# Editing a minibinder against an anti-sigma factor antagonist

The target was an anti-sigma factor antagonist from Eubacteriales.

Target sequence: MLELQTIVKGTDRMIELIGELDIATVDKFKTSVEEARQGATALILNMEKLSFVDSTGVGGLLNVIKSLKNDNIDVKIRNLSAEVYEVFDLLGLPMLLGREVFEQRE

Starting binder sequence: SSRWLEQYARAVPLLGVIYDFIEDEARETFSEEEIEEIEEEVIEEMGEPESVEEGFAVLQRFYEAVQERQ

Backbone model:
Amino acid sequence: MLELQTIVKGTDRMIELIGELDIATVDKFKTSVEEARQGATALILNMEKLSFVDSTGVGGLLNVIKSLKNDNIDVKIRNLSAEVYEVFDLLGLPMLLGREVFEQRE
Amino acid sequence: SSRWLEQYARAVPLLGVIYDFIEDEARETFSEEEIEEIEEEVIEEMGEPESVEEGFAVLQRFYEAVQERQ
Repeated sequence: MLELQTIVKGTDRMIELIGELDIATVDKFKTSVEEARQGATALILNMEKLSFVDSTGVGGLLNVIKSLKNDNIDVKIRNLSAEVYEVFDLLGLPMLLGREVFEQRE
Repeated sequence: SSRWLEQYARAVPLLGVIYDFIEDEARETFSEEEIEEIEEEVIEEMGEPESVEEGFAVLQRFYEAVQERQ
């Protein structure tokens, strides 16, 4: 199960991901991103409450972030648990997506 | 397919996801034959992986090789 909540502040968007990103939920995630990106110059994926990601979820995430970057939208991932971040790091996601996607601001 | 890296990566779901992402990106610039050549060079350089961890290292090198040629 995945719940998505979008906060709009001018041209900035933050999508809170709550639950699991997997084969059953990836289409819901993609749809929410497509809606949120309209008019956006920046988009934050808040993963504080993301508890699980499978291989299909990773694939969806990769494609969404590439698409946002191709449209010159500044995309960031924030608040990853140490456990999920370690999986993303093992997979090489910072290299594939760009390390700046995972940088925290001061 | 005769492409060893593709067949190897797709036997493990997470490796397959990473491989597909890299290949899709490479196809924006390179032909299937050129991609096969890059894969062969990576395997010659690194050898065939003997673990999932080595598989990820090979895919990371494959991505680097693609980026170097773009």

All structures and changes in binding described here were computed, and none was measured.

## Candidate 1: F21Y

F21Y produced weaker predicted binding than the starting design, which served as the template. In the binder's helix 2, F21 had packed against target residues L62, K66 and L96. With tyrosine there, no reliable complex could be modelled. The added hydroxyl may have been costly to bury among leucines and the hydrocarbon stem of a lysine. The edit was dropped.

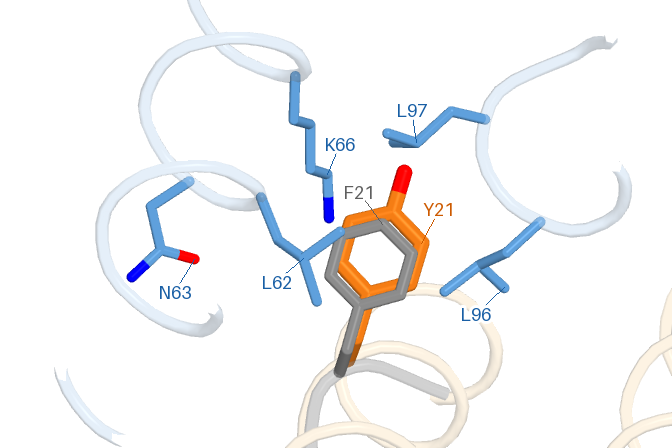
Binder edit F21Y, with the old side chain in gray, the new one in orange, and target residues including L62, K66 and L96 in blue. Dashes in these pictures mark polar contacts in a single prediction; the description keeps to bonds found in a majority of the models.

## Candidate 2: L14F and E28Y

Incorporating L14F and E28Y, both in helix 2, left predicted affinity about the same. Binder L14 had rested on the target's S55 and L91, and the larger F14 also reached D54 and V58. E28 had formed a salt bridge with target K66, whereas Y28 simply packed against it. Elsewhere, binder Y63 gained a hydrogen bond to the backbone of target L96. These gains may have offset the lost charge pair. Neither edit was kept.

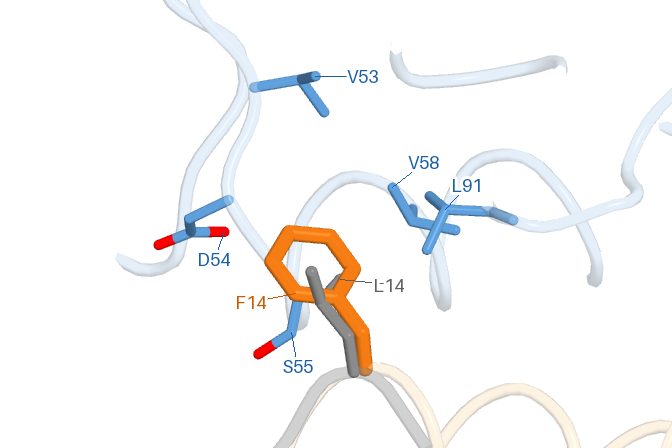
Binder edit L14F beside target residues D54, S55, V58 and L91.

## Candidate 3: F56V and Q60M

In the F56V and Q60M variant, predicted recognition of the target was greatly improved over the template. Both positions lay in binder helix 4. The smaller V56 kept the contact that F56 had made with target L91. Q60 had packed only on target M95, but M60 extended across G92, M95 and L96. Binder I18 also gained contact with L91, and binder E64 with M95.

A flexible, nonpolar methionine plausibly suited this greasy patch better than an amide, while valine may have let the surfaces settle closer. The pair was carried forward together as the new template.

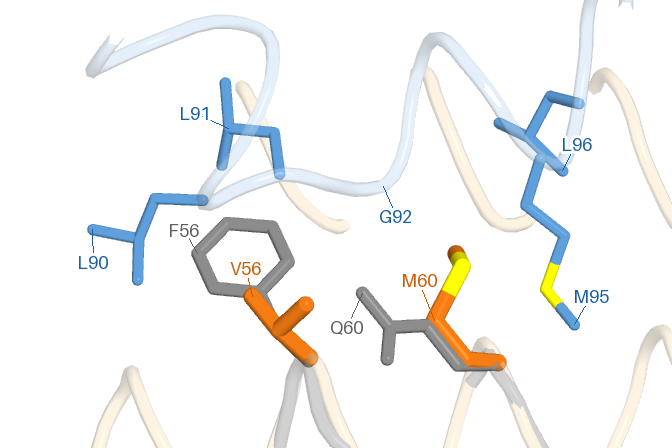
Binder edits Q60M and F56V with target residues L91, G92, M95 and L96.

## Candidate 4: L14K and M60Y

The L14K and M60Y variant was predicted to bind much less strongly. Binder L14 had lain against target S55 and L91, and M60 against G92, M95 and L96, but this candidate gave no dependable model of the complex. Lysine brought a charge to a largely nonpolar contact, and tyrosine put a rigid ring in place of a pliable chain. Either could have been responsible, and both were discarded.

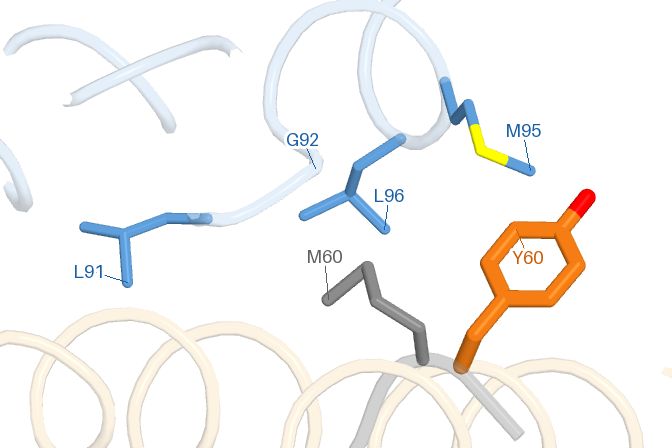
Binder edit M60Y near target residues L91, G92, M95 and L96.

## Candidate 5: M60Q and Y63F

The M60Q and Y63F form of the binder was predicted to grip the target less tightly. In helix 4, F63 packed on target M95 and L96 just as Y63 had. Restoring glutamine at binder position 60, however, gave up G92 and L96 and left only M95. That shrunken contact was the likelier cause, although the pair alone could not prove it. The template was unchanged.

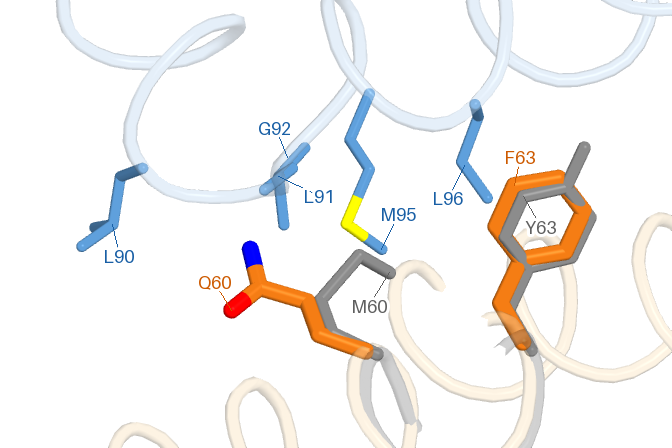
Binder edits M60Q and Y63F near target residues G92, M95 and L96.

## Candidate 6: I18P

What I18P produced was far weaker predicted binding. From within binder helix 2, I18 had packed on the target's L91 and L96; with proline, the binder could not be placed with confidence. Proline lacks the backbone NH needed for helical hydrogen bonding, so in mid-helix it probably distorted the segment that presented V17, F21 and I22 to the target. It was not retained.

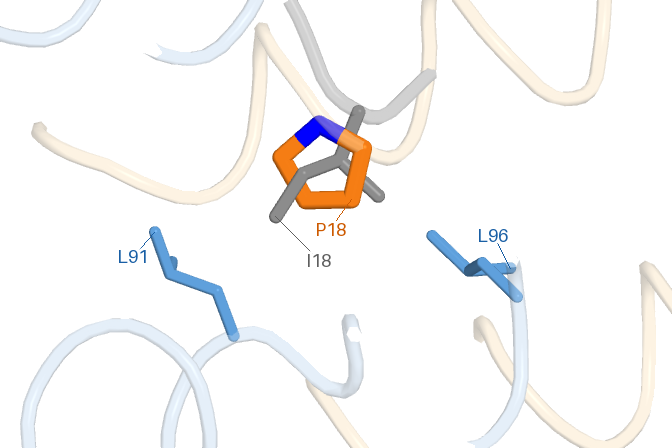
Binder edit I18P with target residues L91 and L96.

## Candidate 7: A11Q

Incorporating A11Q boosted predicted affinity. The position lay in binder helix 1, and neither alanine nor glutamine made lasting contact with the target, so the contacts did not explain the gain. An indirect effect on the binder's own fold was possible. A11Q joined the template.

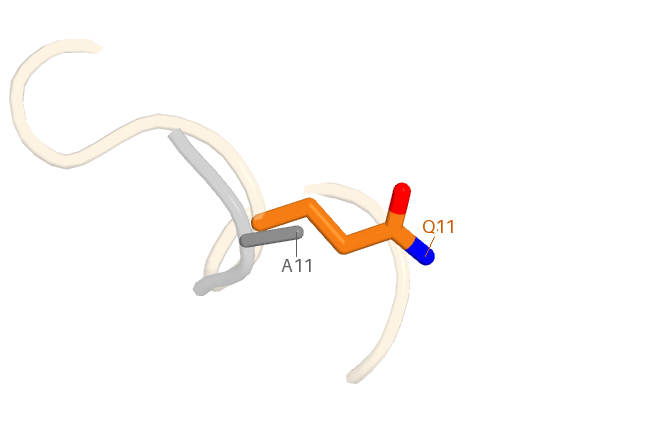
Binder edit A11Q, with no target residue close enough to be drawn.

## Candidate 8: I22F and E64D

In the I22F and E64D variant, predicted recognition was far poorer than in the template. I22 in binder helix 2 had packed on target L96, and E64 in helix 4 on target M95. No trustworthy arrangement of the complex remained. The phenyl ring may have crowded L96, while aspartate offered less reach than glutamate and is a poorer helix former. Their effects could not be separated, and both edits were dropped.

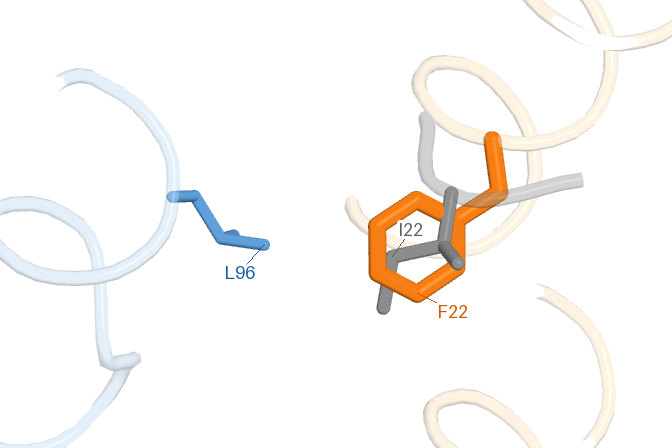
Binder edit I22F beside target residue L96.

## Candidate 9: Y63F

The Y63F variant was expected to bind about as strongly as the template. With or without its hydroxyl, the binder's ring packed on target M95 and L96, suggesting that the ring did the useful work. This also pointed to M60Q as the source of the loss in candidate 5. The template kept Y63.

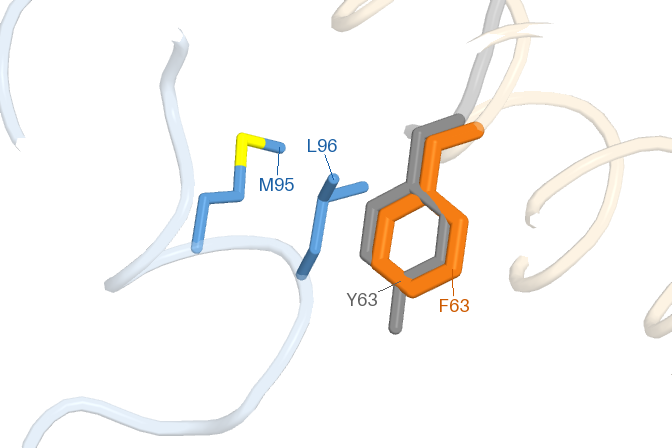
Binder edit Y63F with target residues M95 and L96.

## Candidate 10: E28D

The E28D form was modelled as gripping the target less tightly. Binder E28 had made a salt bridge with target K66, but D28, shorter by one methylene group, only grazed the lysine. The charge was the same, so reach seemed to matter. The long Y28 of candidate 2 had also kept its contact with K66, which fitted this reading. E28 stayed.

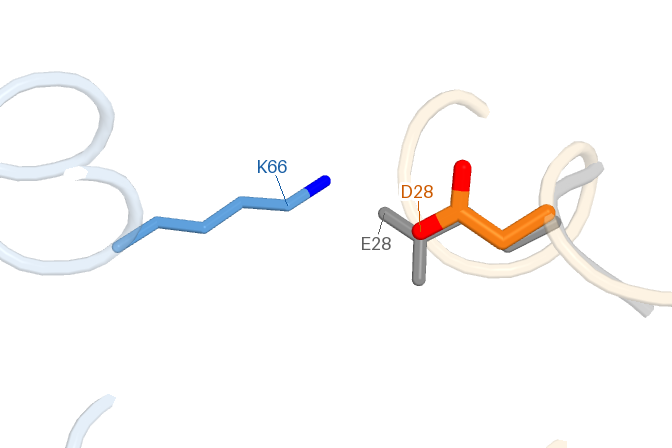
Binder edit E28D beside target residue K66.

## Candidate 11: M60Q and Y63H

M60Q together with Y63H produced much weaker predicted binding. Where binder M60 had covered target G92, M95 and L96, Q60 merely brushed G92 and M95. H63 held on to L96 but lost the packing on M95 that Y63 had supplied. The loss exceeded that of candidate 5, which paired Q60 with F63, suggesting that the smaller, more polar histidine covered this patch poorly. Neither edit was adopted.

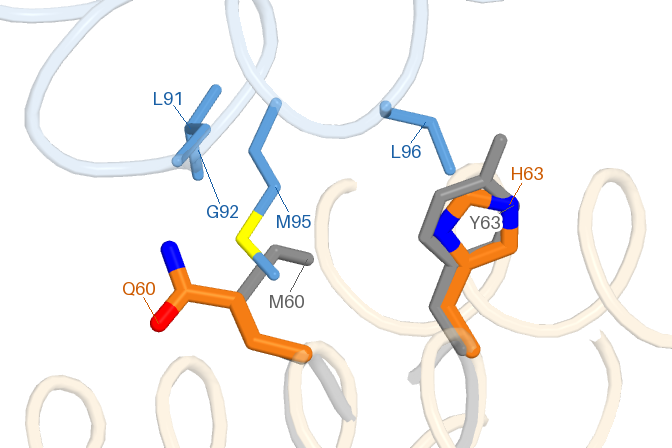
Binder edits M60Q and Y63H near target residues G92, M95 and L96.

## Candidate 12: P13G

Incorporating P13G reduced predicted affinity. Near the start of binder helix 2, P13 had made only glancing contact with target S55, and glycine made no persistent contact. So small a change in contact seemed an incomplete explanation. Proline is often well accommodated in the first turn of a helix, and it may have fixed the backbone in a useful shape that glycine relaxed. P13 was retained.

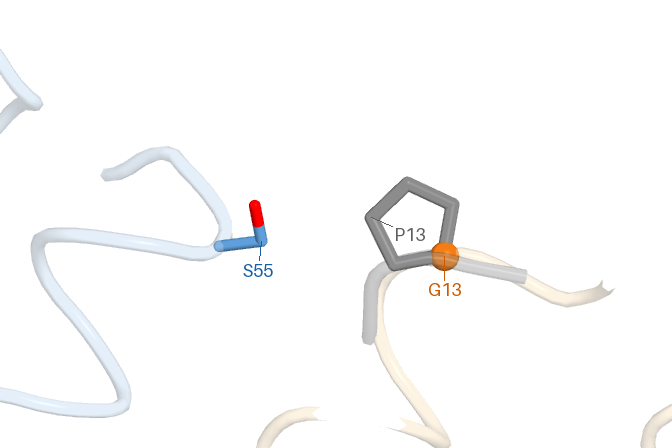
Binder edit P13G near target residue S55.

## Candidate 13: L14I

In the L14I variant, predicted recognition improved over the template. In this template binder L14 packed on target S55, V58 and L91, and I14 met the same residues, so the contacts alone did not account for the gain. Isoleucine is similarly hydrophobic but branches nearer the backbone, and may have fitted this surface more snugly. The edit was carried forward.

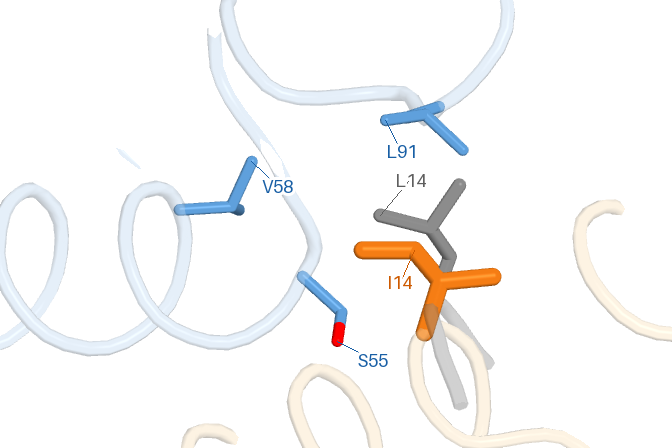
Binder edit L14I with target residues S55, V58 and L91.

## Candidate 14: I18L, E23L, S51T and Y63F

The variant combining I18L, E23L, S51T and Y63F was predicted to bind more strongly. Binder I18, which in this template packed on target L91, gave way to a leucine that lightly touched L62, L91, L93 and L96. Binder positions 23, in helix 2, and 51, in a loop, had no stable target contact before or after. F63 preserved the packing of Y63 on M95 and L96.

Y63F alone had made little difference in candidate 9, so the gain may have come from the broader, lighter contact of L18 or from changes within the binder. No single edit could be credited, and all four entered the template.

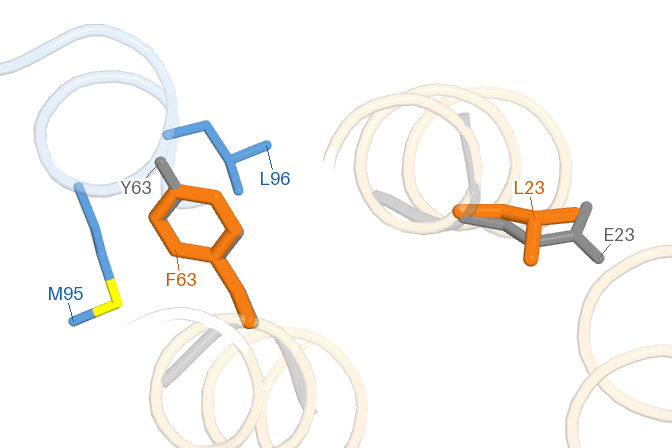
Binder edits Y63F and E23L, shown with target residues M95 and L96.

## Candidate 15: P13Y, L18Q, V56K and F63L

The form carrying P13Y, L18Q, V56K and F63L was predicted to grip the target far less tightly, and no credible binding position emerged. In the template, binder P13 had skimmed target S55, L18 had bordered a cluster of target leucines, V56 had packed on L91, and F63 on M95 and L96. The edits put an amide and a charge against leucines, removed an aromatic ring from the M95 patch and replaced the proline. Any of these could have contributed, and the set was discarded.

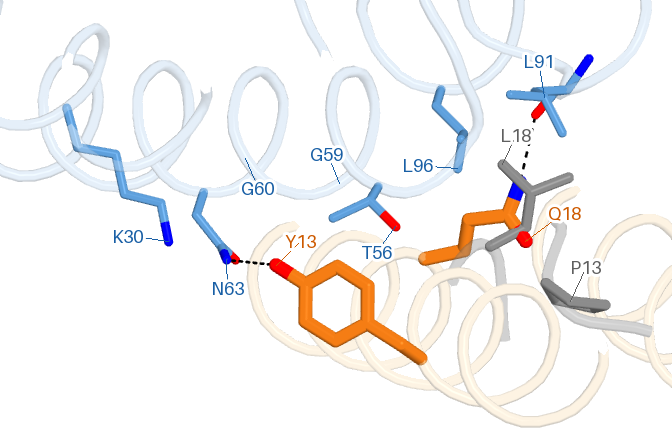
Binder edits L18Q and P13Y, with target residues including G59, N63, L91 and L96.

## Candidate 16: M60F

What M60F produced was far weaker predicted binding. Binder F60 still packed on target G92 and M95, but it met L91 in place of the L96 that methionine had reached. Hydrophobicity alone was apparently insufficient. Taken with the glutamine and tyrosine variants, this suggested that the site beside the G92 loop needed a side chain both nonpolar and able to bend along the surface. M60 stayed.

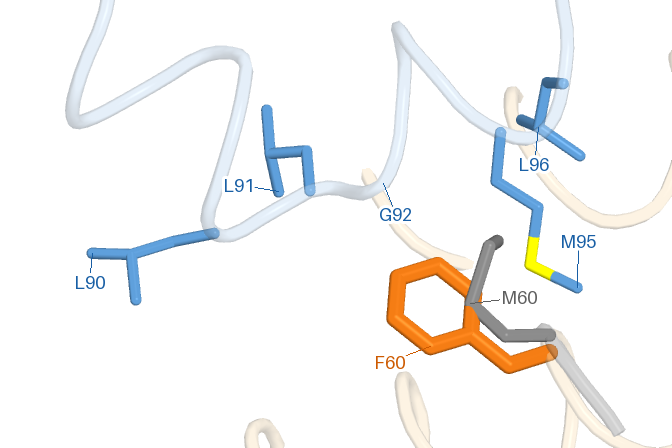
Binder edit M60F among target residues L91, G92, M95 and L96.

## Candidate 17: P13R

Incorporating P13R sharply reduced predicted affinity. Binder R13 packed on target S55, which proline had scarcely reached, so the contacts did not explain the loss. Glycine had also fared poorly here, as had the combination containing tyrosine. The common feature was removal of proline, which supported a role for its backbone constraint. The edit was dropped.

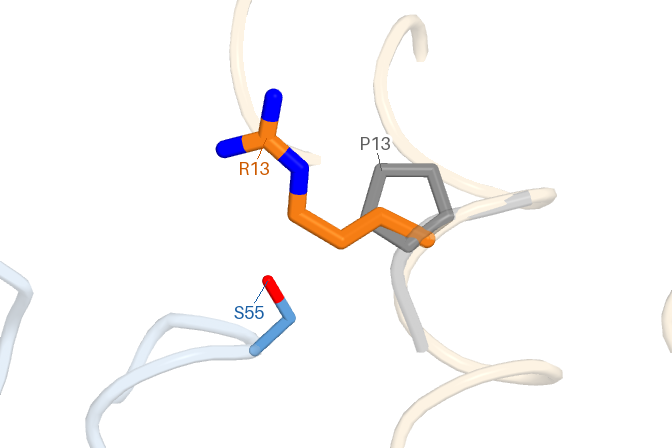
Binder edit P13R beside target residue S55.

## The final design and the target's preferences

The best design was candidate 14, which carried A11Q, L14I, I18L, E23L, S51T, F56V, Q60M and Y63F relative to the start. It was predicted to bind far better than the starting design, with a confidently modelled interface.

Final binder sequence: SSRWLEQYARQVPILGVLYDFILDEARETFSEEEIEEIEEEVIEEMGEPETVEEGVAVLMRFFEAVQERQ

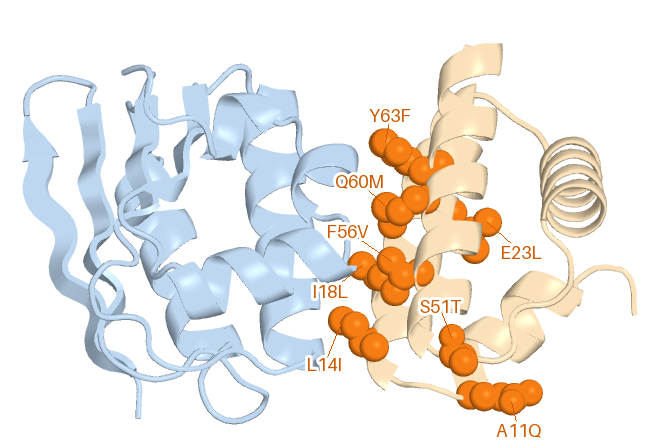
The whole final complex, with the target in pale blue, the binder in pale orange, and side chains that differ from the start as orange spheres.

The predictions favored a mostly nonpolar face built from binder helices 2 and 4. On helix 2, the branched aliphatic I14 and V17 covered target S55 and V58, with I14 also reaching L91. F21 lay against target L62, K66 and L96, and I22 against L96, while position 18 accommodated isoleucine or leucine. Binder E25 and E28 formed salt bridges with target K66, and at position 28 glutamate was preferred to the shorter aspartate.

On helix 4, the favored arrangement placed a compact valine at 56 against target L91 and a flexible methionine at 60 across G92, M95 and L96. Phenylalanine or tyrosine at 63 covered M95 and L96, and E64 also rested on M95. Outside the main contacts, the predictions favored proline at binder position 13 and glutamine at 11.

They disfavored a hydroxyl on the ring at binder position 21, proline in mid-helix at 18, and an aromatic ring or amide at 60. On the less certain evidence of combined edits, they also argued against lysine at 14 or 56, glutamine at 18, phenylalanine at 22, histidine or leucine at 63, and aspartate at 64. Overall, the models favored closely fitting nonpolar side chains over the target's leucines and M95, with acidic groups long enough to reach its K66.